Biochemist: The target is a pyrin domain-containing protein from Characoidei: MNIYSDYYTALEELNAEELKRFQWHLVQGVLDGKPPMAKVKVEGVSLDETVTQLMQFYDDKVAVNVTMTALRRMNQNQLARQLDQVLISGNGPPSSPSVTCNP

The starting antibody Fv, numbered sequentially along each chain, is: VH: DVQLQESGPGLVKPSQSLSLTCTVTGYSGNSIEQWNWIRQFPGNKLEWMGYITQKGKIHYNPSLKSRISITRDTSKNQFFLQLNSVTTEDTATYYCAILRSSTNYWGQGTLVTVSA VL: DIVLTQSPTIMSVSPGEKVTLTCSASSSIGPYQLYWYQQKPGSSPKVWIYSASNLASGVPARFSGSGSGTSYSLTISSMEAEDAASYFCLQRVGPYLTFGGGTKLELK

Folding the sequences together gives this model.
Amino acid sequence: MNIYSDYYTALEELNAEELKRFQWHLVQGVLDGKPPMAKVKVEGVSLDETVTQLMQFYDDKVAVNVTMTALRRMNQNQLARQLDQVLISGNGPPSSPSVTCNP
Amino acid sequence: DVQLQESGPGLVKPSQSLSLTCTVTGYSGNSIEQWNWIRQFPGNKLEWMGYITQKGKIHYNPSLKSRISITRDTSKNQFFLQLNSVTTEDTATYYCAILRSSTNYWGQGTLVTVSA
Amino acid sequence: DIVLTQSPTIMSVSPGEKVTLTCSASSSIGPYQLYWYQQKPGSSPKVWIYSASNLASGVPARFSGSGSGTSYSLTISSMEAEDAASYFCLQRVGPYLTFGGGTKLELK
Repeated sequence: MNIYSDYYTALEELNAEELKRFQWHLVQGVLDGKPPMAKVKVEGVSLDETVTQLMQFYDDKVAVNVTMTALRRMNQNQLARQLDQVLISGNGPPSSPSVTCNP
Repeated sequence: DVQLQESGPGLVKPSQSLSLTCTVTGYSGNSIEQWNWIRQFPGNKLEWMGYITQKGKIHYNPSLKSRISITRDTSKNQFFLQLNSVTTEDTATYYCAILRSSTNYWGQGTLVTVSA
Repeated sequence: DIVLTQSPTIMSVSPGEKVTLTCSASSSIGPYQLYWYQQKPGSSPKVWIYSASNLASGVPARFSGSGSGTSYSLTISSMEAEDAASYFCLQRVGPYLTFGGGTKLELK
């Protein structure tokens, strides 16, 4: 279901400052009722290690939601949509883009 | 259906550059992808050469980094390999590929022979 | 740099027998980073198993993958003629991909 290379491919489009911002969101916590990631695990680490730690810390469904929510909070809505299409759709034909409206 | 086709000269002389084109058809261009070059030597050993991303980030195999260039023309759904200063050790079948963890699209491969 | 070693280079197996192919890494790798590819003569490689244990689409249920750390395996519970092919393990660490040397699986 969740695949390391799909996370890596999406998140590598972030520049260095954007990656630091993504890691900051993982430490702050992005989903109600789910623990945030430990600062020592993700702060200042490579993208590769960030993805590895993310997938080890959360189960598949939570990891997707945490990633999508963090990206949307960073105004990375196109990356979030593209990753959602890859992870939720799997091997199927391209699906229609998801549109999320937030207050 | 996504299809990839390699094209370029099948014979290159030592010290010259190898140049290949991958033409992609059936691809909408709306997803996140890594556009790879991979080669297979006589004796079947596979070597990843590098990729370019949708937004144009590039990563090369460190063993090739001084000699390789990968570029893209999004208007033609094409991406390109240039390998400089080739030797007979660069003789291989060259593949272009779009790699997803659970589904891959590969070209048929093109043999490039480096000989005097 | 991680080196992936596959042994043996060639394996001959009778129909119906269990097959186990191994991939050894020079240093520890995570299962999410380990893939298996199948390649038949005259064809390009195809992803067969991803993240060490997940079958790619269309892969028969007789295939399985397992392992952790430095030791990973691809298993065929009962060899069939169509399974004769070369099998490569692959590691992805960040952007970098490294292939093992491959094992050619032949039908006896």

Structural biologist: The structures and every effect on binding are computed, judged from a model of the interface rather than measured.

Biochemist: The first round is L:Val93→Lys, with L: and H: marking light and heavy chains and target residues unprefixed. What happens?

Structural biologist: This CDR-L3 valine only grazes Tyr4 and Asp48. Predicted affinity increases, and the variant becomes the working design. Lysine packs against Asp48 and forms a salt bridge, probably helping by pairing a charge that valine cannot.

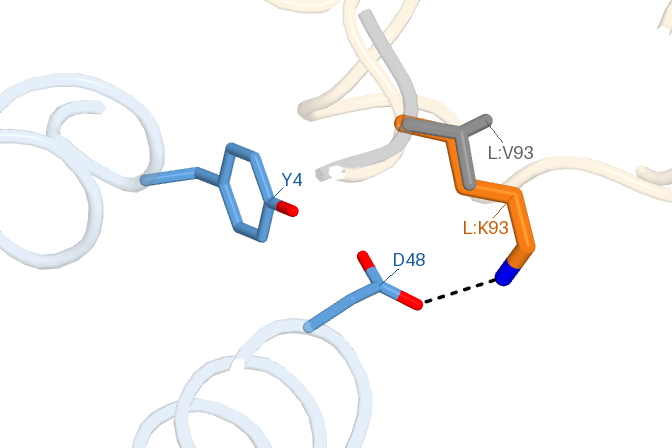
L:Val93→Lys near Tyr4 and Asp48, with the old side chain gray, the new one orange and target residues blue. These views use one predicted model apiece and draw its polar contacts as dashes; the text follows the consensus of the predictions, so the two can differ.

Biochemist: What about H:Ile32→Pro + H:Gln34→Asp + L:Lys93→Val?

Structural biologist: In CDR-H1, H:Ile32 packs against Thr9, Ala10, Gln82 and Leu83, and H:Gln34 hydrogen-bonds to Thr9 and Glu12; L:Lys93 pairs with Asp48. Predicted affinity decreases sharply, and no reliable complex emerges. Besides removing the salt bridge, the replacements may distort the loop and set aspartate against the similarly charged Glu12.

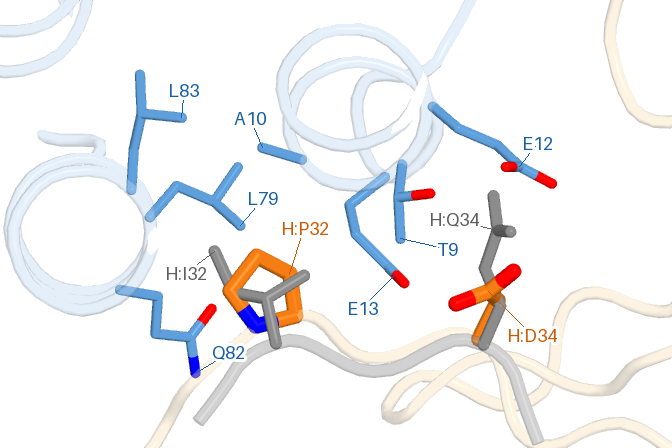
H:Ile32→Pro + H:Gln34→Asp near Thr9, Ala10, Glu12 and Gln82.

Biochemist: And L:Arg92→Lys?

Structural biologist: The arginine brushes Tyr4 and Ser5. The replacement is predicted to be tolerated, without gain, so arginine stays. Lysine keeps the charge and a faint touch on Tyr4, so perhaps little is at stake in this pose.

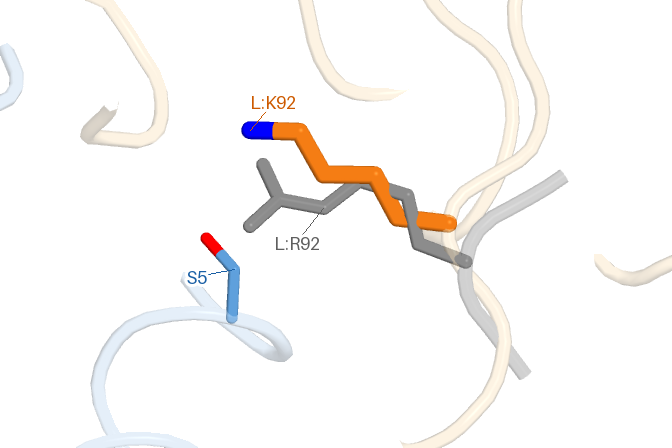
L:Arg92→Lys beside Ser5.

Biochemist: How does H:Ile32→His + H:Thr53→Asn + H:Arg100→Val fare?

Structural biologist: H:Ile32 sits on its patch around Ala10, H:Thr53 packs on Glu12 and hydrogen-bonds to Glu13, and H:Arg100 bonds to the Gly92 backbone. The set is predicted to be damaging and is dropped. Histidine packs only against Ala10 and Val86, asparagine keeps just the Glu13 bond, and valine makes no lasting contact. Any of these losses could contribute.

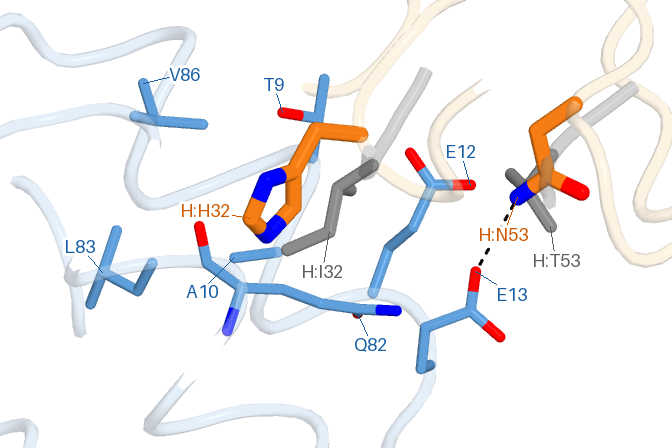
H:Ile32→His + H:Thr53→Asn near Ala10, Glu12, Glu13 and Val86.

Biochemist: Next is H:Gln34→Thr + H:Thr103→Ser + L:Gly30→Lys.

Structural biologist: H:Gln34 bonds to Thr9 and Glu12, H:Thr103 grazes Asn91, and L:Gly30 has no steady partner. Together the replacements are predicted to be advantageous, and all three enter the working design. The new threonine skims Thr9, lysine skims Gln56, serine loses contact, and H:Ile32 gains Val86. With hydrogen bonds lost, the contacts don't readily explain the improvement.

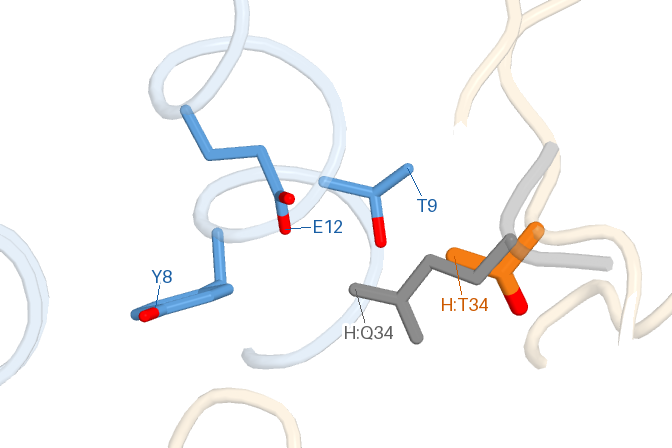
H:Gln34→Thr near Tyr8, Thr9 and Glu12.

Biochemist: What does L:Pro95→Ile do?

Structural biologist: This CDR-L3 proline rests against Tyr8. Predicted affinity decreases steeply, leaving no dependable pose, so proline stays. Isoleucine is also nonpolar, which suggests that the ring matters, both for fitting an aromatic neighbor and for shaping the loop.

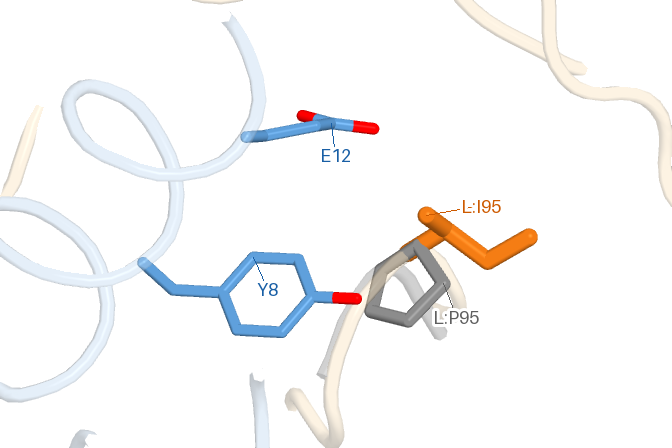
L:Pro95→Ile near Tyr8 and Glu12.

Biochemist: And H:Ser31→His + H:Tyr51→Trp + H:Lys57→Val?

Structural biologist: H:Ser31 lightly touches Gln82 and Val86. In CDR-H2, H:Tyr51 packs against and hydrogen-bonds to Glu12, while H:Lys57 bonds to the backbone of Glu12 and Leu14. The combination is predicted to be severely damaging and is discarded. The binder has no trustworthy placement, possibly because tryptophan lacks tyrosine's hydroxyl and valine cannot donate lysine's bonds.

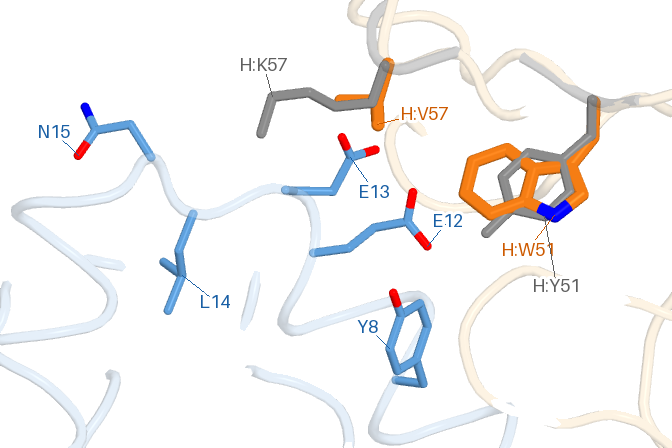
H:Lys57→Val + H:Tyr51→Trp near Glu12 and Leu14, with the variant overlaid on the earlier design's pose.

Biochemist: Then comes H:Tyr51→Leu + L:Tyr35→Gly + L:Tyr50→Arg.

Structural biologist: These tyrosines respectively hold Glu12, hydrogen-bond to Ser5 and pack against Ile3. Predicted affinity decreases greatly, so all three stay. Leucine and glycine have no stable contacts, arginine just reaches Met1, and the binder shifts, losing two bonds to Glu13. Removing several supports at once probably unseats it.

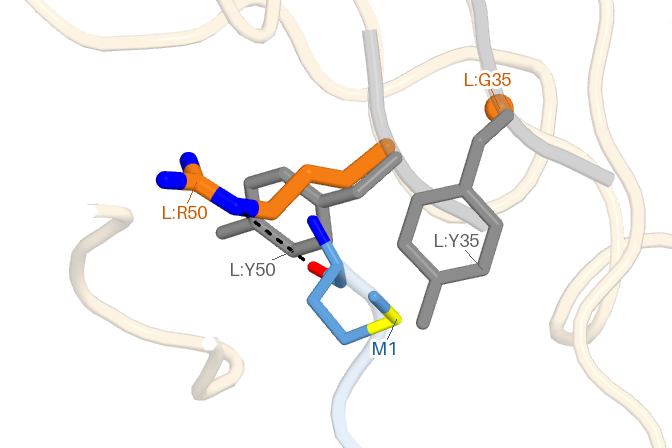
L:Tyr50→Arg + L:Tyr35→Gly with Met1, the old binder overlaid on the new pose.

Biochemist: What about H:Tyr51→Val alone?

Structural biologist: Again the tyrosine's partner is Glu12. Predicted affinity decreases, and valine is not kept. It makes no steady contact, and the pose moves. This isolates the position: tyrosine's reach and hydroxyl seem to suit the glutamate, consistent with the tryptophan and leucine variants.

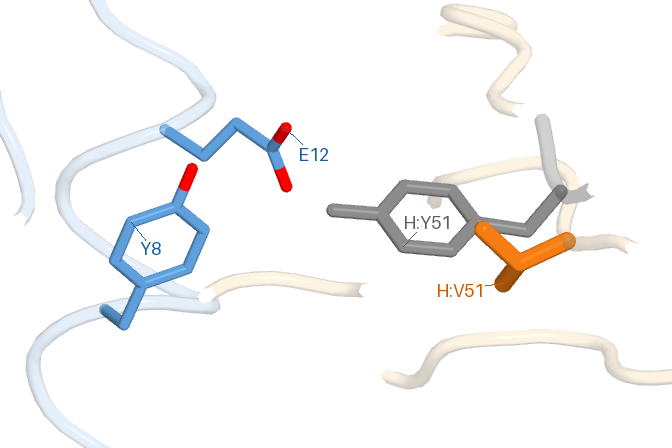
H:Tyr51→Val near Tyr8 and Glu12.

Biochemist: How about H:Ile32→Tyr + H:Glu33→Thr + H:Gln54→His?

Structural biologist: H:Ile32 covers Thr9, Ala10, Gln82 and Val86, H:Glu33 grazes Thr9, and H:Gln54 makes a backbone hydrogen bond to Glu13. This set is predicted to be very damaging and is set aside. In a shifted pose, tyrosine keeps only Ala10 and Val86, threonine loses contact, and histidine merely brushes Glu13. The ring may be too bulky for isoleucine's site, though it isn't isolated here.

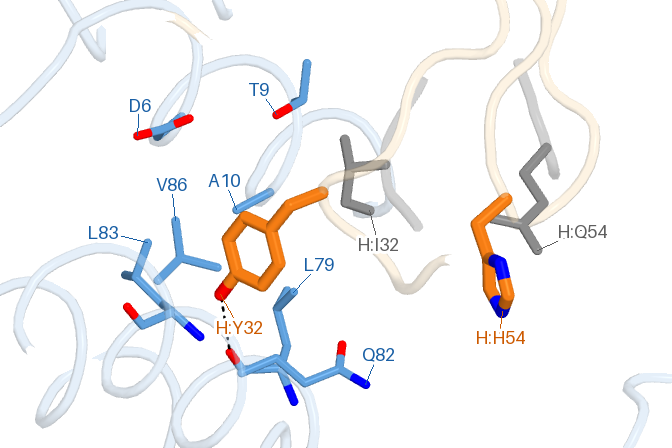
H:Ile32→Tyr + H:Gln54→His near Thr9, Ala10, Gln82 and Val86.

Biochemist: And H:Asn30→Gln?

Structural biologist: The asparagine lightly touches Gln82 and Gln85. Predicted affinity is essentially unchanged, and the working design stands. Glutamine packs against Pro94 while H:Ile32 loses Val86, perhaps an even trade.

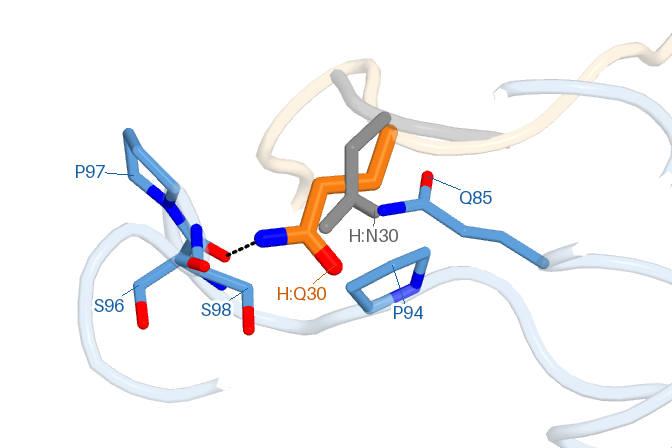
H:Asn30→Gln near Gln85 and Pro94, the old binder overlaid on the new pose.

Biochemist: What follows from H:Glu33→Ser + L:Tyr50→Ile + L:Asn54→Gly?

Structural biologist: H:Glu33 skims Thr9, the framework residue L:Tyr50 packs against Ile3, and L:Asn54 skims Met1. The trio is predicted to be tolerated but isn't adopted. Isoleucine packs against both Met1 and Ile3, and the other light touches persist. Nonpolar contact seems sufficient here, without an aromatic ring.

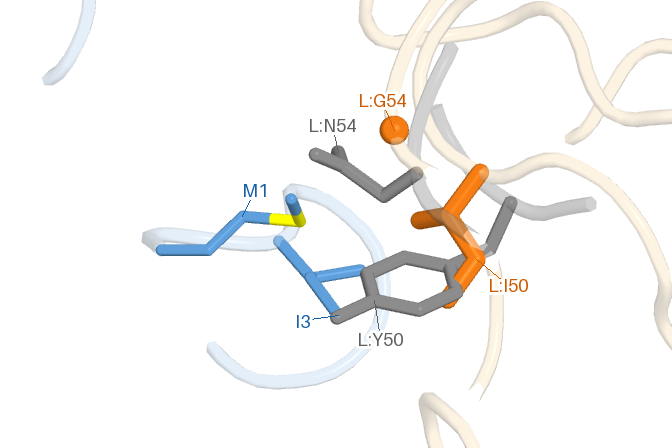
L:Tyr50→Ile + L:Asn54→Gly near Met1 and Ile3.

Biochemist: Next, H:Gly29→Ala + H:Asn30→Ala + L:Tyr32→Phe?

Structural biologist: H:Gly29 has no regular partner, H:Asn30 brushes Gln82 and Gln85, and L:Tyr32 in CDR-L1 packs against Tyr4. Predicted affinity holds level, so nothing is carried forward. Neither alanine engages the target, while phenylalanine packs against Tyr4, Thr52 and Met55. The hydroxyl appears dispensable, but broader contact brings no net gain in this combination.

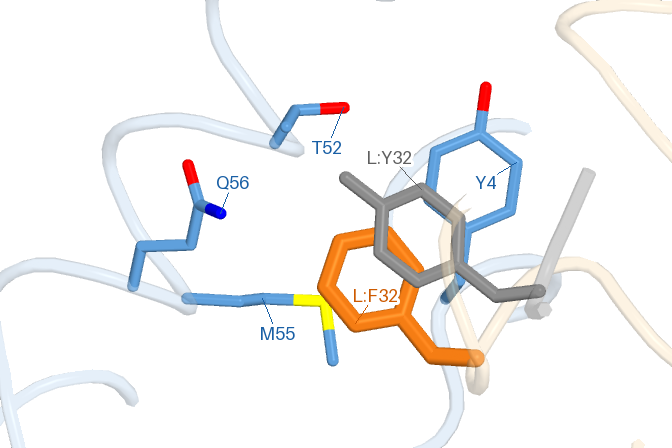
L:Tyr32→Phe near Tyr4, Thr52 and Met55.

Biochemist: And H:Glu33→Pro + H:Ile58→Thr + L:Lys30→Ile?

Structural biologist: H:Glu33 grazes Thr9, H:Ile58 lacks steady contact, and L:Lys30 grazes Gln56. These are predicted to be damaging together and are left behind. Proline and threonine hold nothing, isoleucine skims Thr52 and Gln56, and the pose shifts, breaking the bond from H:Thr53 to Glu13. Proline might bend the loop beside H:Ile32, but the cause is unresolved.

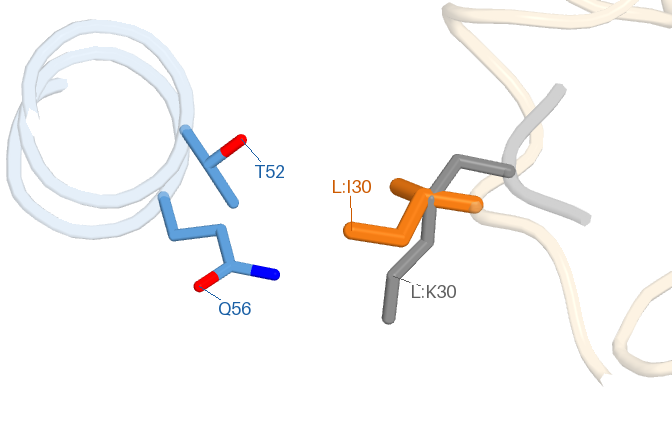
L:Lys30→Ile near Thr52 and Gln56.

Biochemist: What of H:Asn30→Ser + H:Gln54→Leu + L:Gly94→Met?

Structural biologist: H:Asn30 lies loosely by Gln82 and Gln85, while the backbones of H:Gln54 and L:Gly94 bond to Glu13 and Tyr4 respectively. Predicted affinity decreases, so the working design remains. Serine brushes Gln82, and methionine keeps the Tyr4 bond while packing against Tyr4, Ser5 and Tyr8. However, the binder moves, and both leucine and H:Lys55 lack the earlier backbone bonds to Glu13. Those losses may outweigh the added packing.

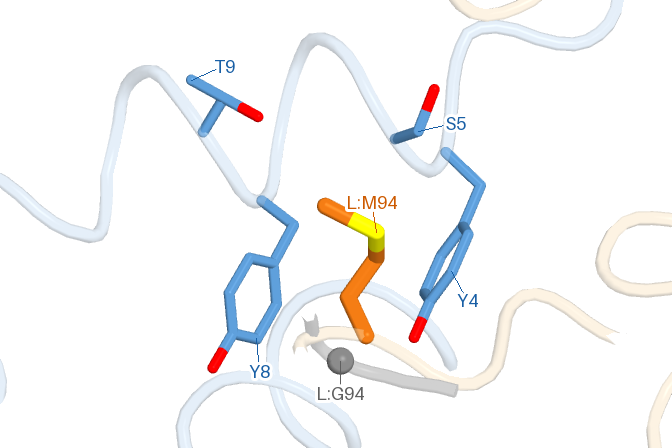
L:Gly94→Met near Tyr4, Ser5 and Tyr8, the old binder overlaid on the new pose.

Biochemist: How does L:Ser51→Ala do?

Structural biologist: This CDR-L2 serine has no consistent target contact. Its replacement is predicted to be tolerated, though not retained. Alanine has none either, which probably explains the lack of effect.

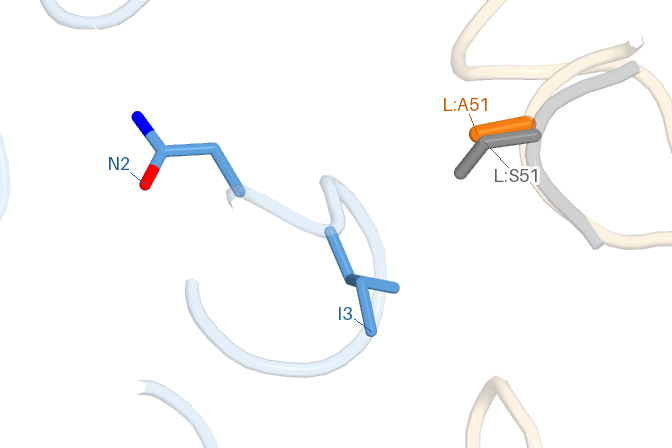
L:Ser51→Ala near Asn2 and Ile3.

Biochemist: And H:Ile32→Arg by itself?

Structural biologist: The isoleucine nestles against Thr9, Ala10, Gln82 and Val86. Predicted affinity decreases drastically, with no credible pose, so isoleucine stays. A long, charged side chain probably fits this largely nonpolar patch poorly. The proline, histidine and tyrosine variants also point to a compact aliphatic residue, although they carried other replacements.

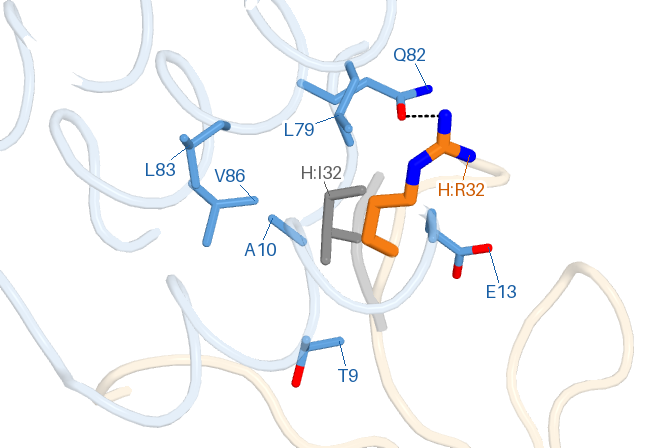
H:Ile32→Arg near Thr9, Ala10, Gln82 and Val86.

Biochemist: What about H:Ile58→Thr + L:Tyr32→Phe + L:Leu97→Tyr?

Structural biologist: H:Ile58 and L:Leu97 have no steady partners, and L:Tyr32 packs against Tyr4. The combination is predicted to be advantageous and becomes the working design. Phenylalanine again spans Tyr4, Thr52 and Met55, the new tyrosine brushes Ser5, and threonine stays out of contact. H:Thr34 now packs against Thr9, and L:Arg92 bonds to the Ser5 backbone. The binder may sit more snugly, but no single replacement can be credited.

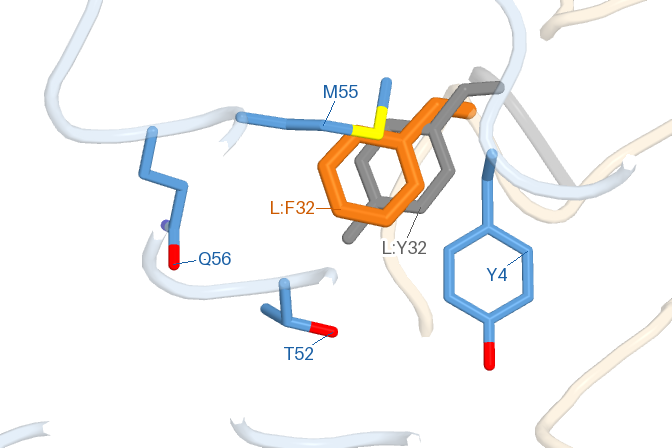
L:Tyr32→Phe beside Tyr4, Thr52, Met55 and Gln56.

Biochemist: Which design is best overall?

Structural biologist: That last one, combining the replacements from rounds one, five and eighteen. Its predicted affinity is far above the starting design's, though the modelled interface is only moderately confident.

Its sequence is: VH: DVQLQESGPGLVKPSQSLSLTCTVTGYSGNSIETWNWIRQFPGNKLEWMGYITQKGKTHYNPSLKSRISITRDTSKNQFFLQLNSVTTEDTATYYCAILRSSSNYWGQGTLVTVSA VL: DIVLTQSPTIMSVSPGEKVTLTCSASSSIKPFQLYWYQQKPGSSPKVWIYSASNLASGVPARFSGSGSGTSYSLTISSMEAEDAASYFCLQRKGPYYTFGGGTKLELK

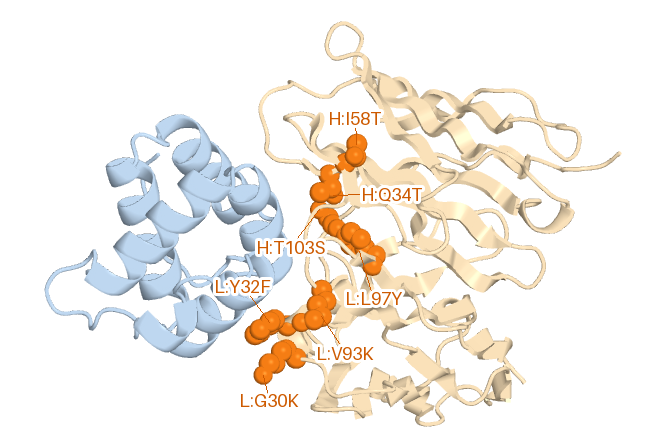
The final complex, with the target pale blue, the binder pale orange and side chains that differ from the start as orange spheres.

Biochemist: So what does this target want from a binder?

Structural biologist: The predictions favor a compact hydrophobic side chain at H:32, where isoleucine ends up against Thr9, Ala10, Leu79, Gln82 and Leu83. They favor hydrogen-bond donors around Glu12 and Glu13, notably H:Tyr51, supported by H:Thr53 and the backbones of H:Gln54 and H:Lys55.

On the light chain, they favor lysine at L:93 for Asp48 and proline at L:95 against Tyr8. An aromatic ring at L:32 suits Tyr4 and Met55, and tyrosine or isoleucine at L:50 covers Ile3. L:Arg92 forms a salt bridge with Glu12 in the final model, though lysine was tolerated earlier.

Peripheral positions such as H:30 and L:51 look permissive. The predictions argue against charge or bulky rings at H:32, aliphatic residues at H:51, losing the L:95 proline, and adding packing at the expense of the bonds to Glu13.